# Mutating a helical minibinder against a DUF7448 domain-containing protein

The target, a DUF7448 domain-containing protein: MKVVEIFKGKVDYCLRFEDGSVLFSNHDRECCEHHWLDFSGLTLEDFEGLNFNLESDNFFERIQGYGIALLPTNGHPVRVPGYGGNNGYYSDQLDLILERPGMETKIYDITECQEIND

The starting minibinder, 64 residues long: NSPAQKAILKRQFKQLKKQQRLEYRQLEEQLKNVSSARERNQRLLQFRQEGKRQRKAMRAIIAQ

Predicted starting complex, target first:
């Protein structure tokens, strides 16, 4: 499954795949804190020719303190940095969300996959 | 609360967050045995809603 679009959704940047699947990060805000994966630095050239198996949970790996690596079936990983800004009084939880057409949403806890300024 | 008391409570809040994260991962691992993805997501959401209530209550104490 190939990436066909990098776009800004309601909250932050998302990846769209050719089958209509969407990948993004999510933090359930309690106030003024902000935690996210930064897809905005990527371009479609970064994904050129890369294929992903979204049926498996192994399409990414966690990089503690940094972010994630998207793991294609046929090429080099694509690294996505994670960040957090928090005064220490709010949750720093971060999820990777995969929404696939006709399927229940997949939620992966990636809280350790960010550089937090706390 | 005094500045010193707030510093202690902030440390306790940090420990609460760490404990909640550990418990979430334990729950997530246990839920691998549940075949329904909808049921797994609902259980995880319920846990996070309870965690959110606990953090809100502690913030209210800190603000006194």

The target site was largely acidic. Its loops presented Asp28, Glu30, Glu104 and Glu112, along with Tyr89 and Tyr90, while its strands carried Asp95, Ile107 and Asp109. The binder lay against this surface with two helices rich in arginine and lysine.

All structures and changes in binding here came from computation, not experiment. Each mutant was made from and compared with the template, the best design up to that point.

## 1. Positions 25 and 59

Changing arginine 25 to alanine and arginine 59 to glutamine had a strongly negative predicted effect. Arg25 had formed salt bridges with the target's Asp109 and Glu112, and Arg59 with its Glu30. The mutant had no reliable placement, plausibly for want of those charges, though neither mutation could be blamed alone.

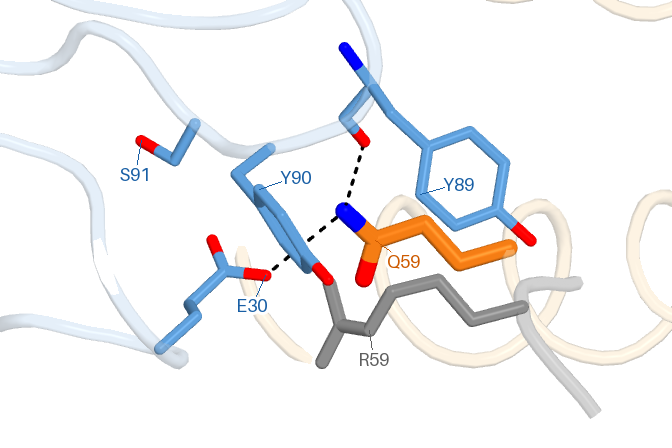
Arginine 59 to glutamine near target Glu30, Tyr89 and Tyr90, with the old side chain gray, the new one orange and target residues blue. In every panel, a dashed line is a polar contact in that particular model; only those that persist from model to model count as bonds in the text.

## 2. Positions 10 and 21

With lysine 10 to methionine and arginine 21 to leucine, the predicted effect was positive, and this mutant became the template. Met10 kept contact with target Tyr89 but gave up Gly88 and a hydrogen bond to the Asn87 backbone. Leu21 rested against target Thr111, as the arginine had. Nonpolar side chains may suit these spots, although binder Lys17 also gained a salt bridge to target Asp92.

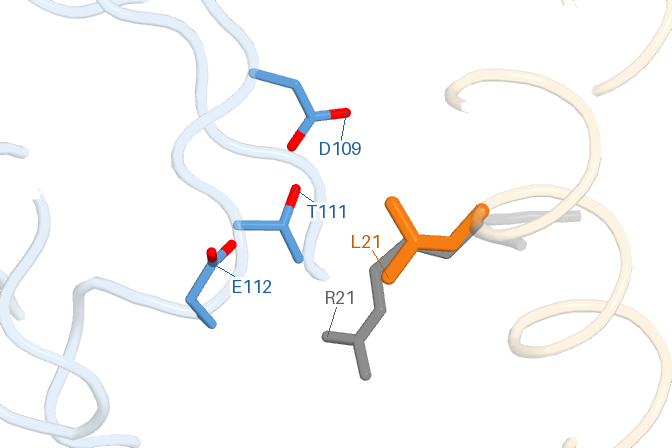
Arginine 21 to leucine, beside target Asp109, Thr111 and Glu112.

## 3. Positions 13 and 52

Phenylalanine 13 to tyrosine, paired with lysine 52 to glutamine, was strongly negative in the prediction. Phe13 had touched target Tyr89, and Lys52 had paired with target Asp28. No convincing complex emerged, which could reflect the added hydroxyl, the lost charge or both.

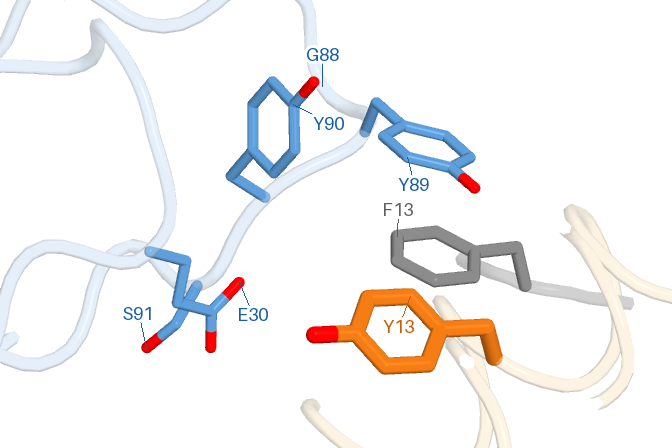
Phenylalanine 13 to tyrosine, near target Gly88, Tyr89 and Tyr90.

## 4. Positions 21 and 24

This mutant combined leucine 21 to arginine with tyrosine 24 to phenylalanine, and the predicted effect was sharply negative. Leu21 and Tyr24 had lain against target Thr111 and Asp109, respectively. The binder's position became uncertain, so no new contacts explained the loss.

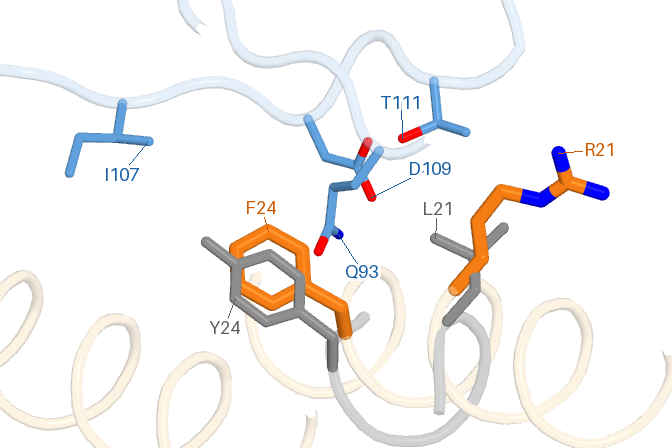
Leucine 21 to arginine and tyrosine 24 to phenylalanine, with target Gln93, Ile107, Asp109 and Thr111.

## 5. Positions 37 and 59

Alanine 37 to arginine and arginine 59 to valine gave a large negative predicted effect, with no dependable docking. Ala37 had touched target Glu104. Valine could supply neither Arg59's salt bridge to target Glu30 nor its hydrogen bond to the Tyr89 backbone, a likely cost, though the bulk of Arg37 may have contributed.

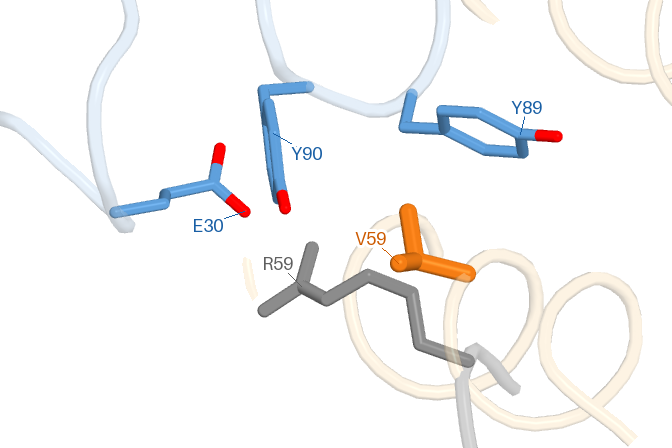
Arginine 59 to valine, facing target Glu30, Tyr89 and Tyr90.

## 6. Positions 17 and 24

For lysine 17 to asparagine with tyrosine 24 to alanine, the predicted effect was strongly negative. Lys17 had reached the target's Asp92 and Tyr90 backbone, while Tyr24 covered its Asp109. The shorter replacements probably could not span those gaps, and no clear binding mode remained.

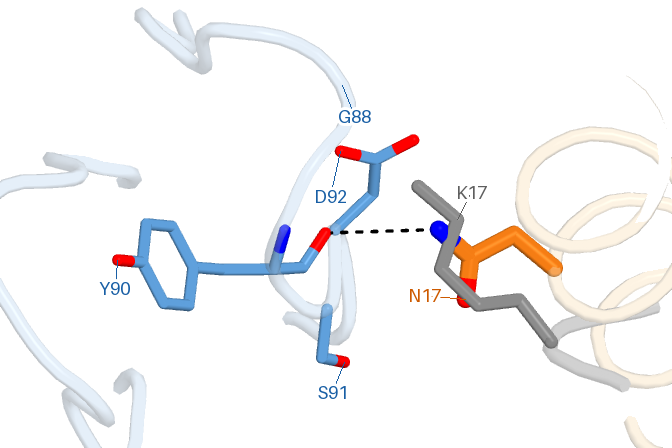
Lysine 17 to asparagine, near target Tyr90, Ser91 and Asp92.

## 7. Position 24

On its own, tyrosine 24 to lysine had a markedly negative predicted effect. Where the ring had leaned on target Asp109, Lys24 formed a salt bridge, adding a hydrogen bond to target Gln93. However, binder Arg25 lost its bridges to target Asp109 and Glu112, and Leu21 left target Thr111. The new charge seemed to compete with its neighbor.

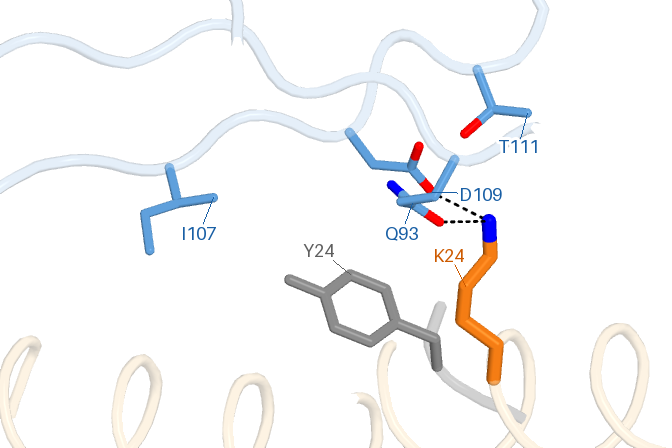
Tyrosine 24 to lysine, among target Gln93, Ile107, Asp109 and Thr111.

## 8. Positions 21 and 25

Next came leucine 21 to proline and arginine 25 to phenylalanine, with a heavily negative predicted effect and no trustworthy placement. Proline may have distorted the first helix where it met target Thr111, and phenylalanine had no charge to offer target Asp109 and Glu112.

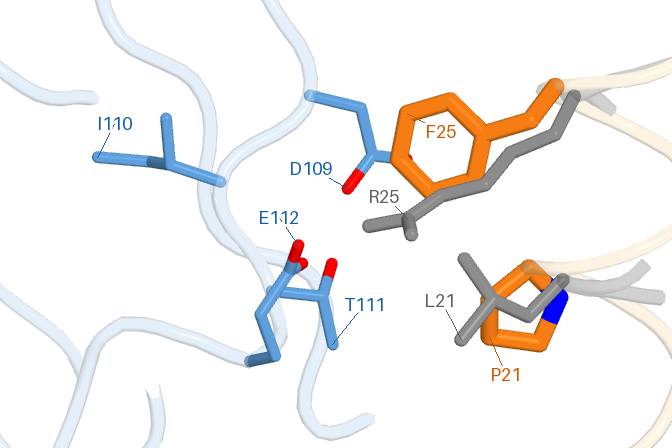
Arginine 25 to phenylalanine and leucine 21 to proline, overlaid on the template's pose near target Asp109, Thr111 and Glu112.

## 9. Position 55

The predicted effect of arginine 55 to leucine was strongly negative. Arg55 had paired with target Glu30 and lain against Ser91, whereas the mutant found no settled orientation. This single mutation suggested that the acidic loop needed a long, charged partner here.

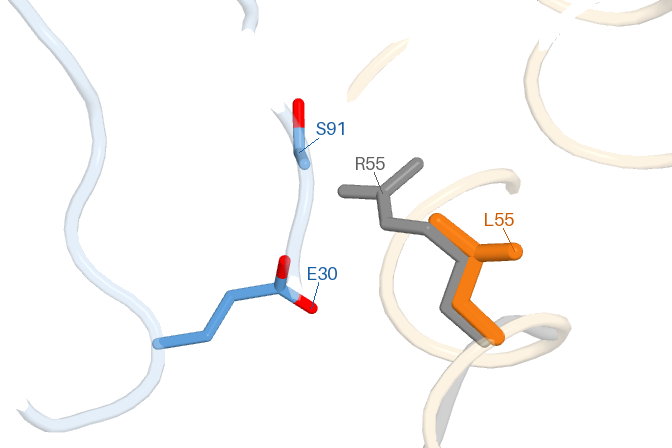
Arginine 55 to leucine, superimposed on the template's pose beside target Glu30 and Ser91.

## 10. Position 13

Phenylalanine 13 to leucine produced a large negative effect in the prediction. The ring had sat against target Tyr89, and without it the complex was poorly defined. Leucine is also hydrophobic, so the ring's size or flat shape probably mattered.

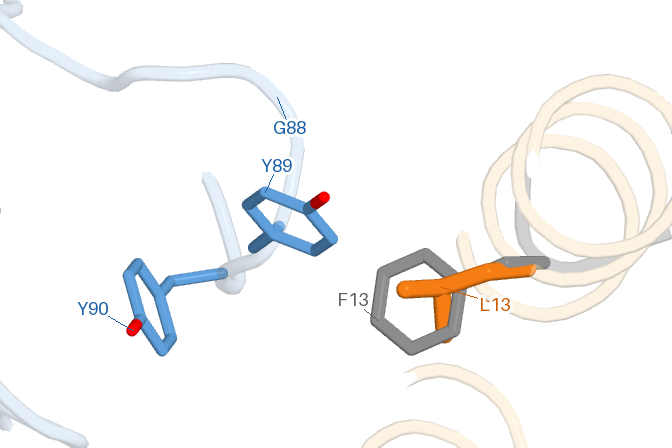
Phenylalanine 13 to leucine, next to target Gly88, Tyr89 and Tyr90.

## 11. Position 59

Mutating arginine 59 to phenylalanine was strongly negative for predicted binding and left no reliable arrangement. A ring might in principle pack against target Tyr89 and Tyr90, but it apparently could not replace arginine's bonds to target Glu30 and the Tyr89 backbone.

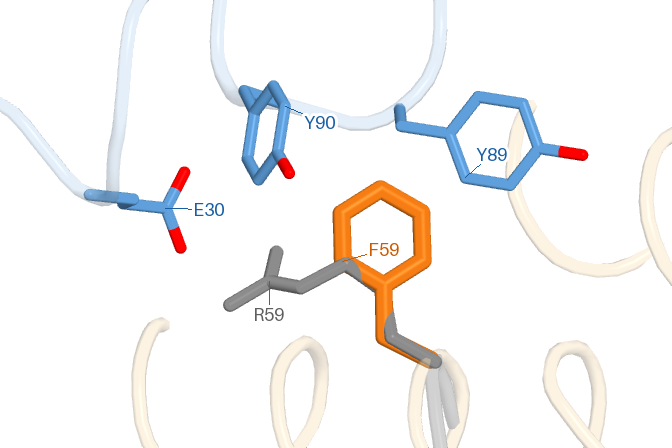
Arginine 59 to phenylalanine, laid onto the template's pose by target Glu30, Tyr89 and Tyr90.

## 12. Positions 52 and 59

Together, lysine 52 to leucine and arginine 59 to glycine had a severely negative predicted effect. They removed charges that had paired with target Asp28 and Glu30, and glycine may also have loosened the helix. The binder could not be placed with any certainty.

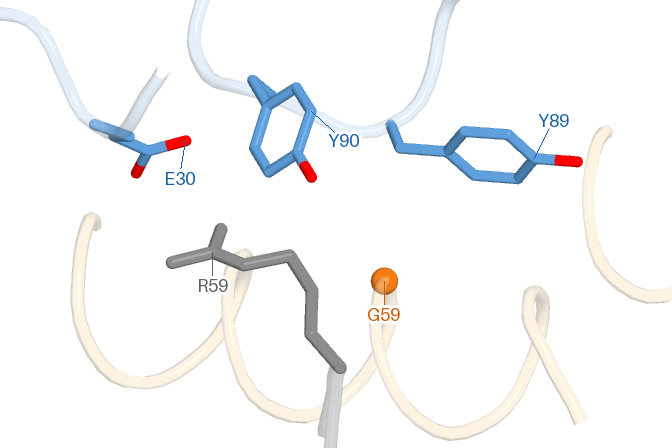
Arginine 59 to glycine, opposite target Glu30, Tyr89 and Tyr90.

## 13. Positions 48 and 59

Arginine 48 to phenylalanine came with arginine 59 to lysine; the predicted effect was strongly negative, with no credible complex. Arg48 had bridged to target Asp95 and Asp109, which phenylalanine cannot do. Lys59 kept a charge for target Glu30 but had less reach, and the paired mutations left open whether lysine alone would serve.

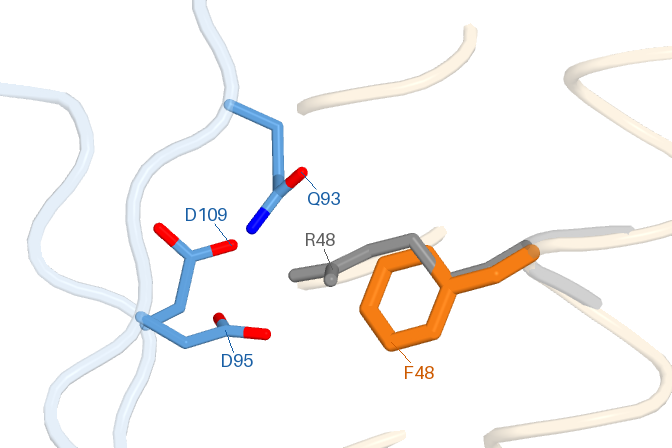
Arginine 48 to phenylalanine, overlaid on the template's pose near target Gln93, Asp95 and Asp109.

## 14. Positions 24 and 25

For tyrosine 24 to arginine and arginine 25 to tyrosine, the predicted effect was large and negative. Arg24 took over the salt bridges to target Asp109 and Glu112, and Tyr25 touched that glutamate, but Leu21 lost target Thr111. Keeping the same charge partners was apparently not enough when the side chains traded places.

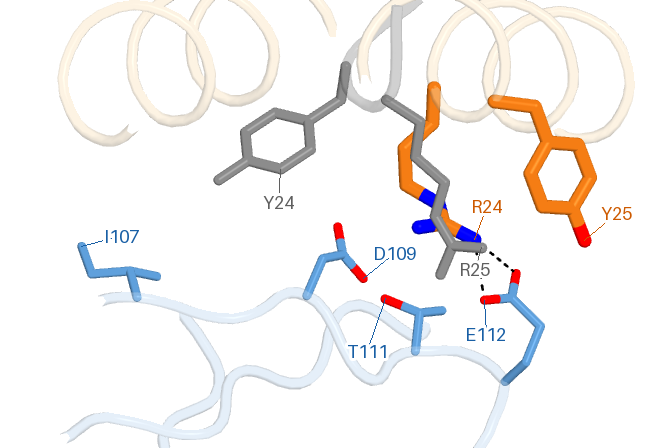
Tyrosine 24 to arginine and arginine 25 to tyrosine, with target Asp109, Thr111 and Glu112.

## 15. Position 28

Glutamate 28 to leucine had a positive predicted effect and was carried into the template. The glutamate had only grazed target Ile107, Tyr108 and Asp109, whereas leucine settled against Ile107. Binder Tyr24 exchanged its contact with target Asp109 for a hydrogen bond to Asp95, while Ala37 and Arg38 stopped packing against target Glu104. The gain plausibly came from covering a hydrophobic patch and removing an acid from an acidic neighborhood.

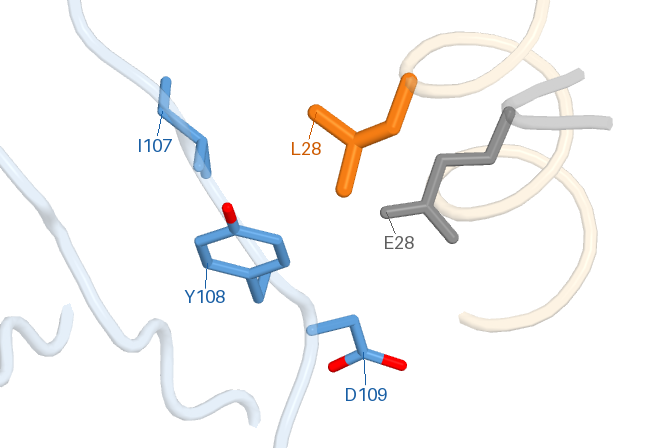
Glutamate 28 to leucine, alongside target Ile107, Tyr108 and Asp109.

## 16. Positions 14 and 38

Lysine 14 to leucine plus arginine 38 to histidine gave a positive predicted effect, and both joined the template. Neither position held a persistent target contact before or after. Binder Tyr24 regained its contact with target Asp109, but the interface offered no direct explanation.

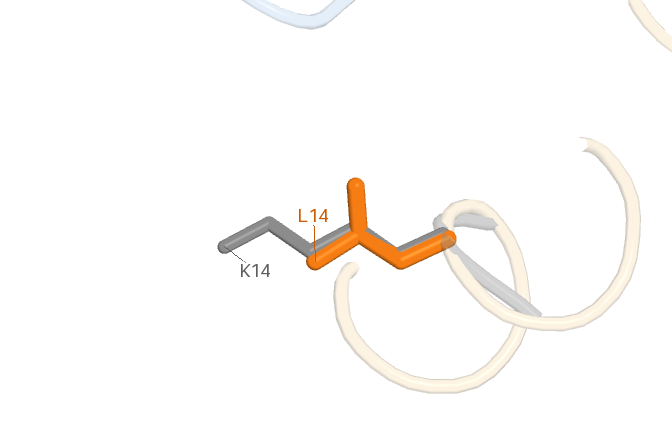
Lysine 14 to leucine, with no target residue near enough to draw.

## 17. Position 28

With leucine 28 to serine, the predicted effect was strongly negative and the docking became uncertain. A small polar side chain presumably could not cover target Ile107. Since serine is also uncharged, leucine's advantage over glutamate seemed to involve packing, beyond simply removing a charge.

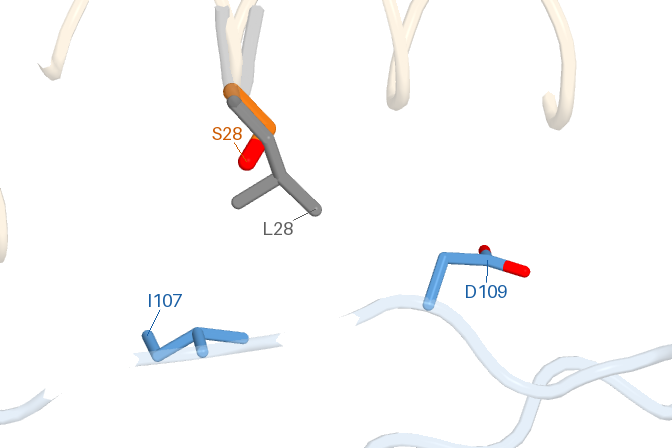
Leucine 28 to serine, superimposed on the template's pose beside target Ile107 and Asp109.

## 18. Position 24

Made alone, tyrosine 24 to phenylalanine had a large negative predicted effect. The ring still lay against target Asp95 and Asp109, but the hydrogen bond to Asp95 and the contact with Gln93 were gone. That pointed to the hydroxyl as an important part of this interface.

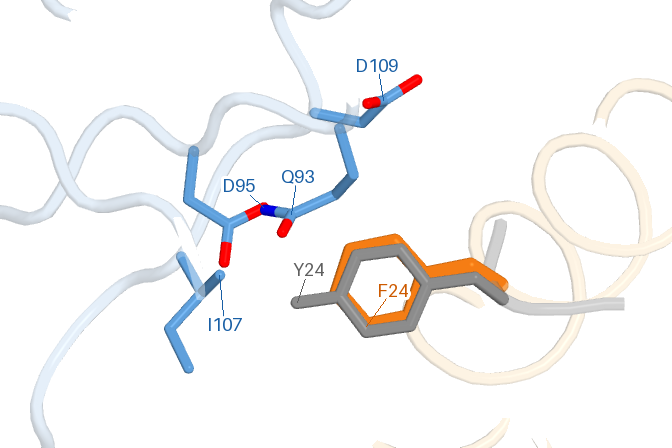
Tyrosine 24 to phenylalanine, among target Gln93, Asp95, Ile107 and Asp109.

## The final design and what the target favored

The best design was mutant 16: NSPAQKAILMRQFLQLKKQQLLEYRQLLEQLKNVSSAHERNQRLLQFRQEGKRQRKAMRAIIAQ

It carried lysine 10 to methionine, lysine 14 to leucine, arginine 21 to leucine, glutamate 28 to leucine and arginine 38 to histidine. Its predicted binding was far better than the starting design's, and its interface was modelled with confidence.

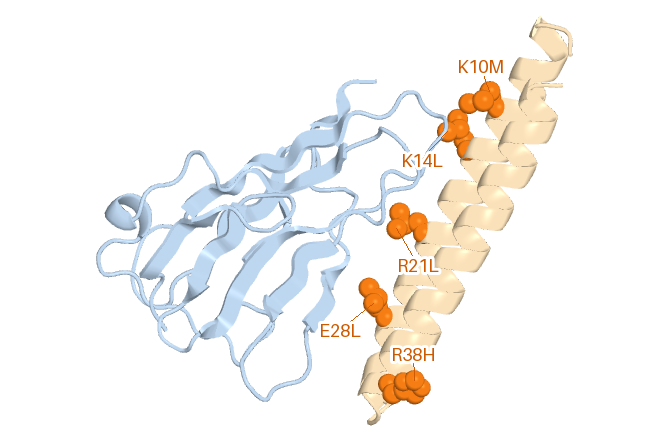
The final complex, with the target pale blue, the binder pale orange and side chains that differ from the start as orange spheres.

The predictions favored long basic side chains aligned with the target's acids: binder Arg25 with Asp109 and Glu112, Arg48 with Asp95, Lys52 with Asp28, and Arg55 and Arg59 with Glu30. Single mutations supported Arg55 and Arg59, while the others were changed only in pairs. So was Lys17, which bonded to the target's Tyr90 backbone. Binder Arg40 paired with target Glu104 but was never varied.

Along the first helix, the predictions preferred phenylalanine at 13 against target Tyr89, tyrosine at 24 with its hydroxyl on target Asp95, and leucine at 28 over target Ile107. Nonpolar Met10 and Leu21 were favored as a pair. The changes to avoid, on this computed evidence, were stripping charge from the salt bridges, shrinking the side chains at 13 or 28, and replacing Tyr24, even with a basic residue that made a salt bridge of its own.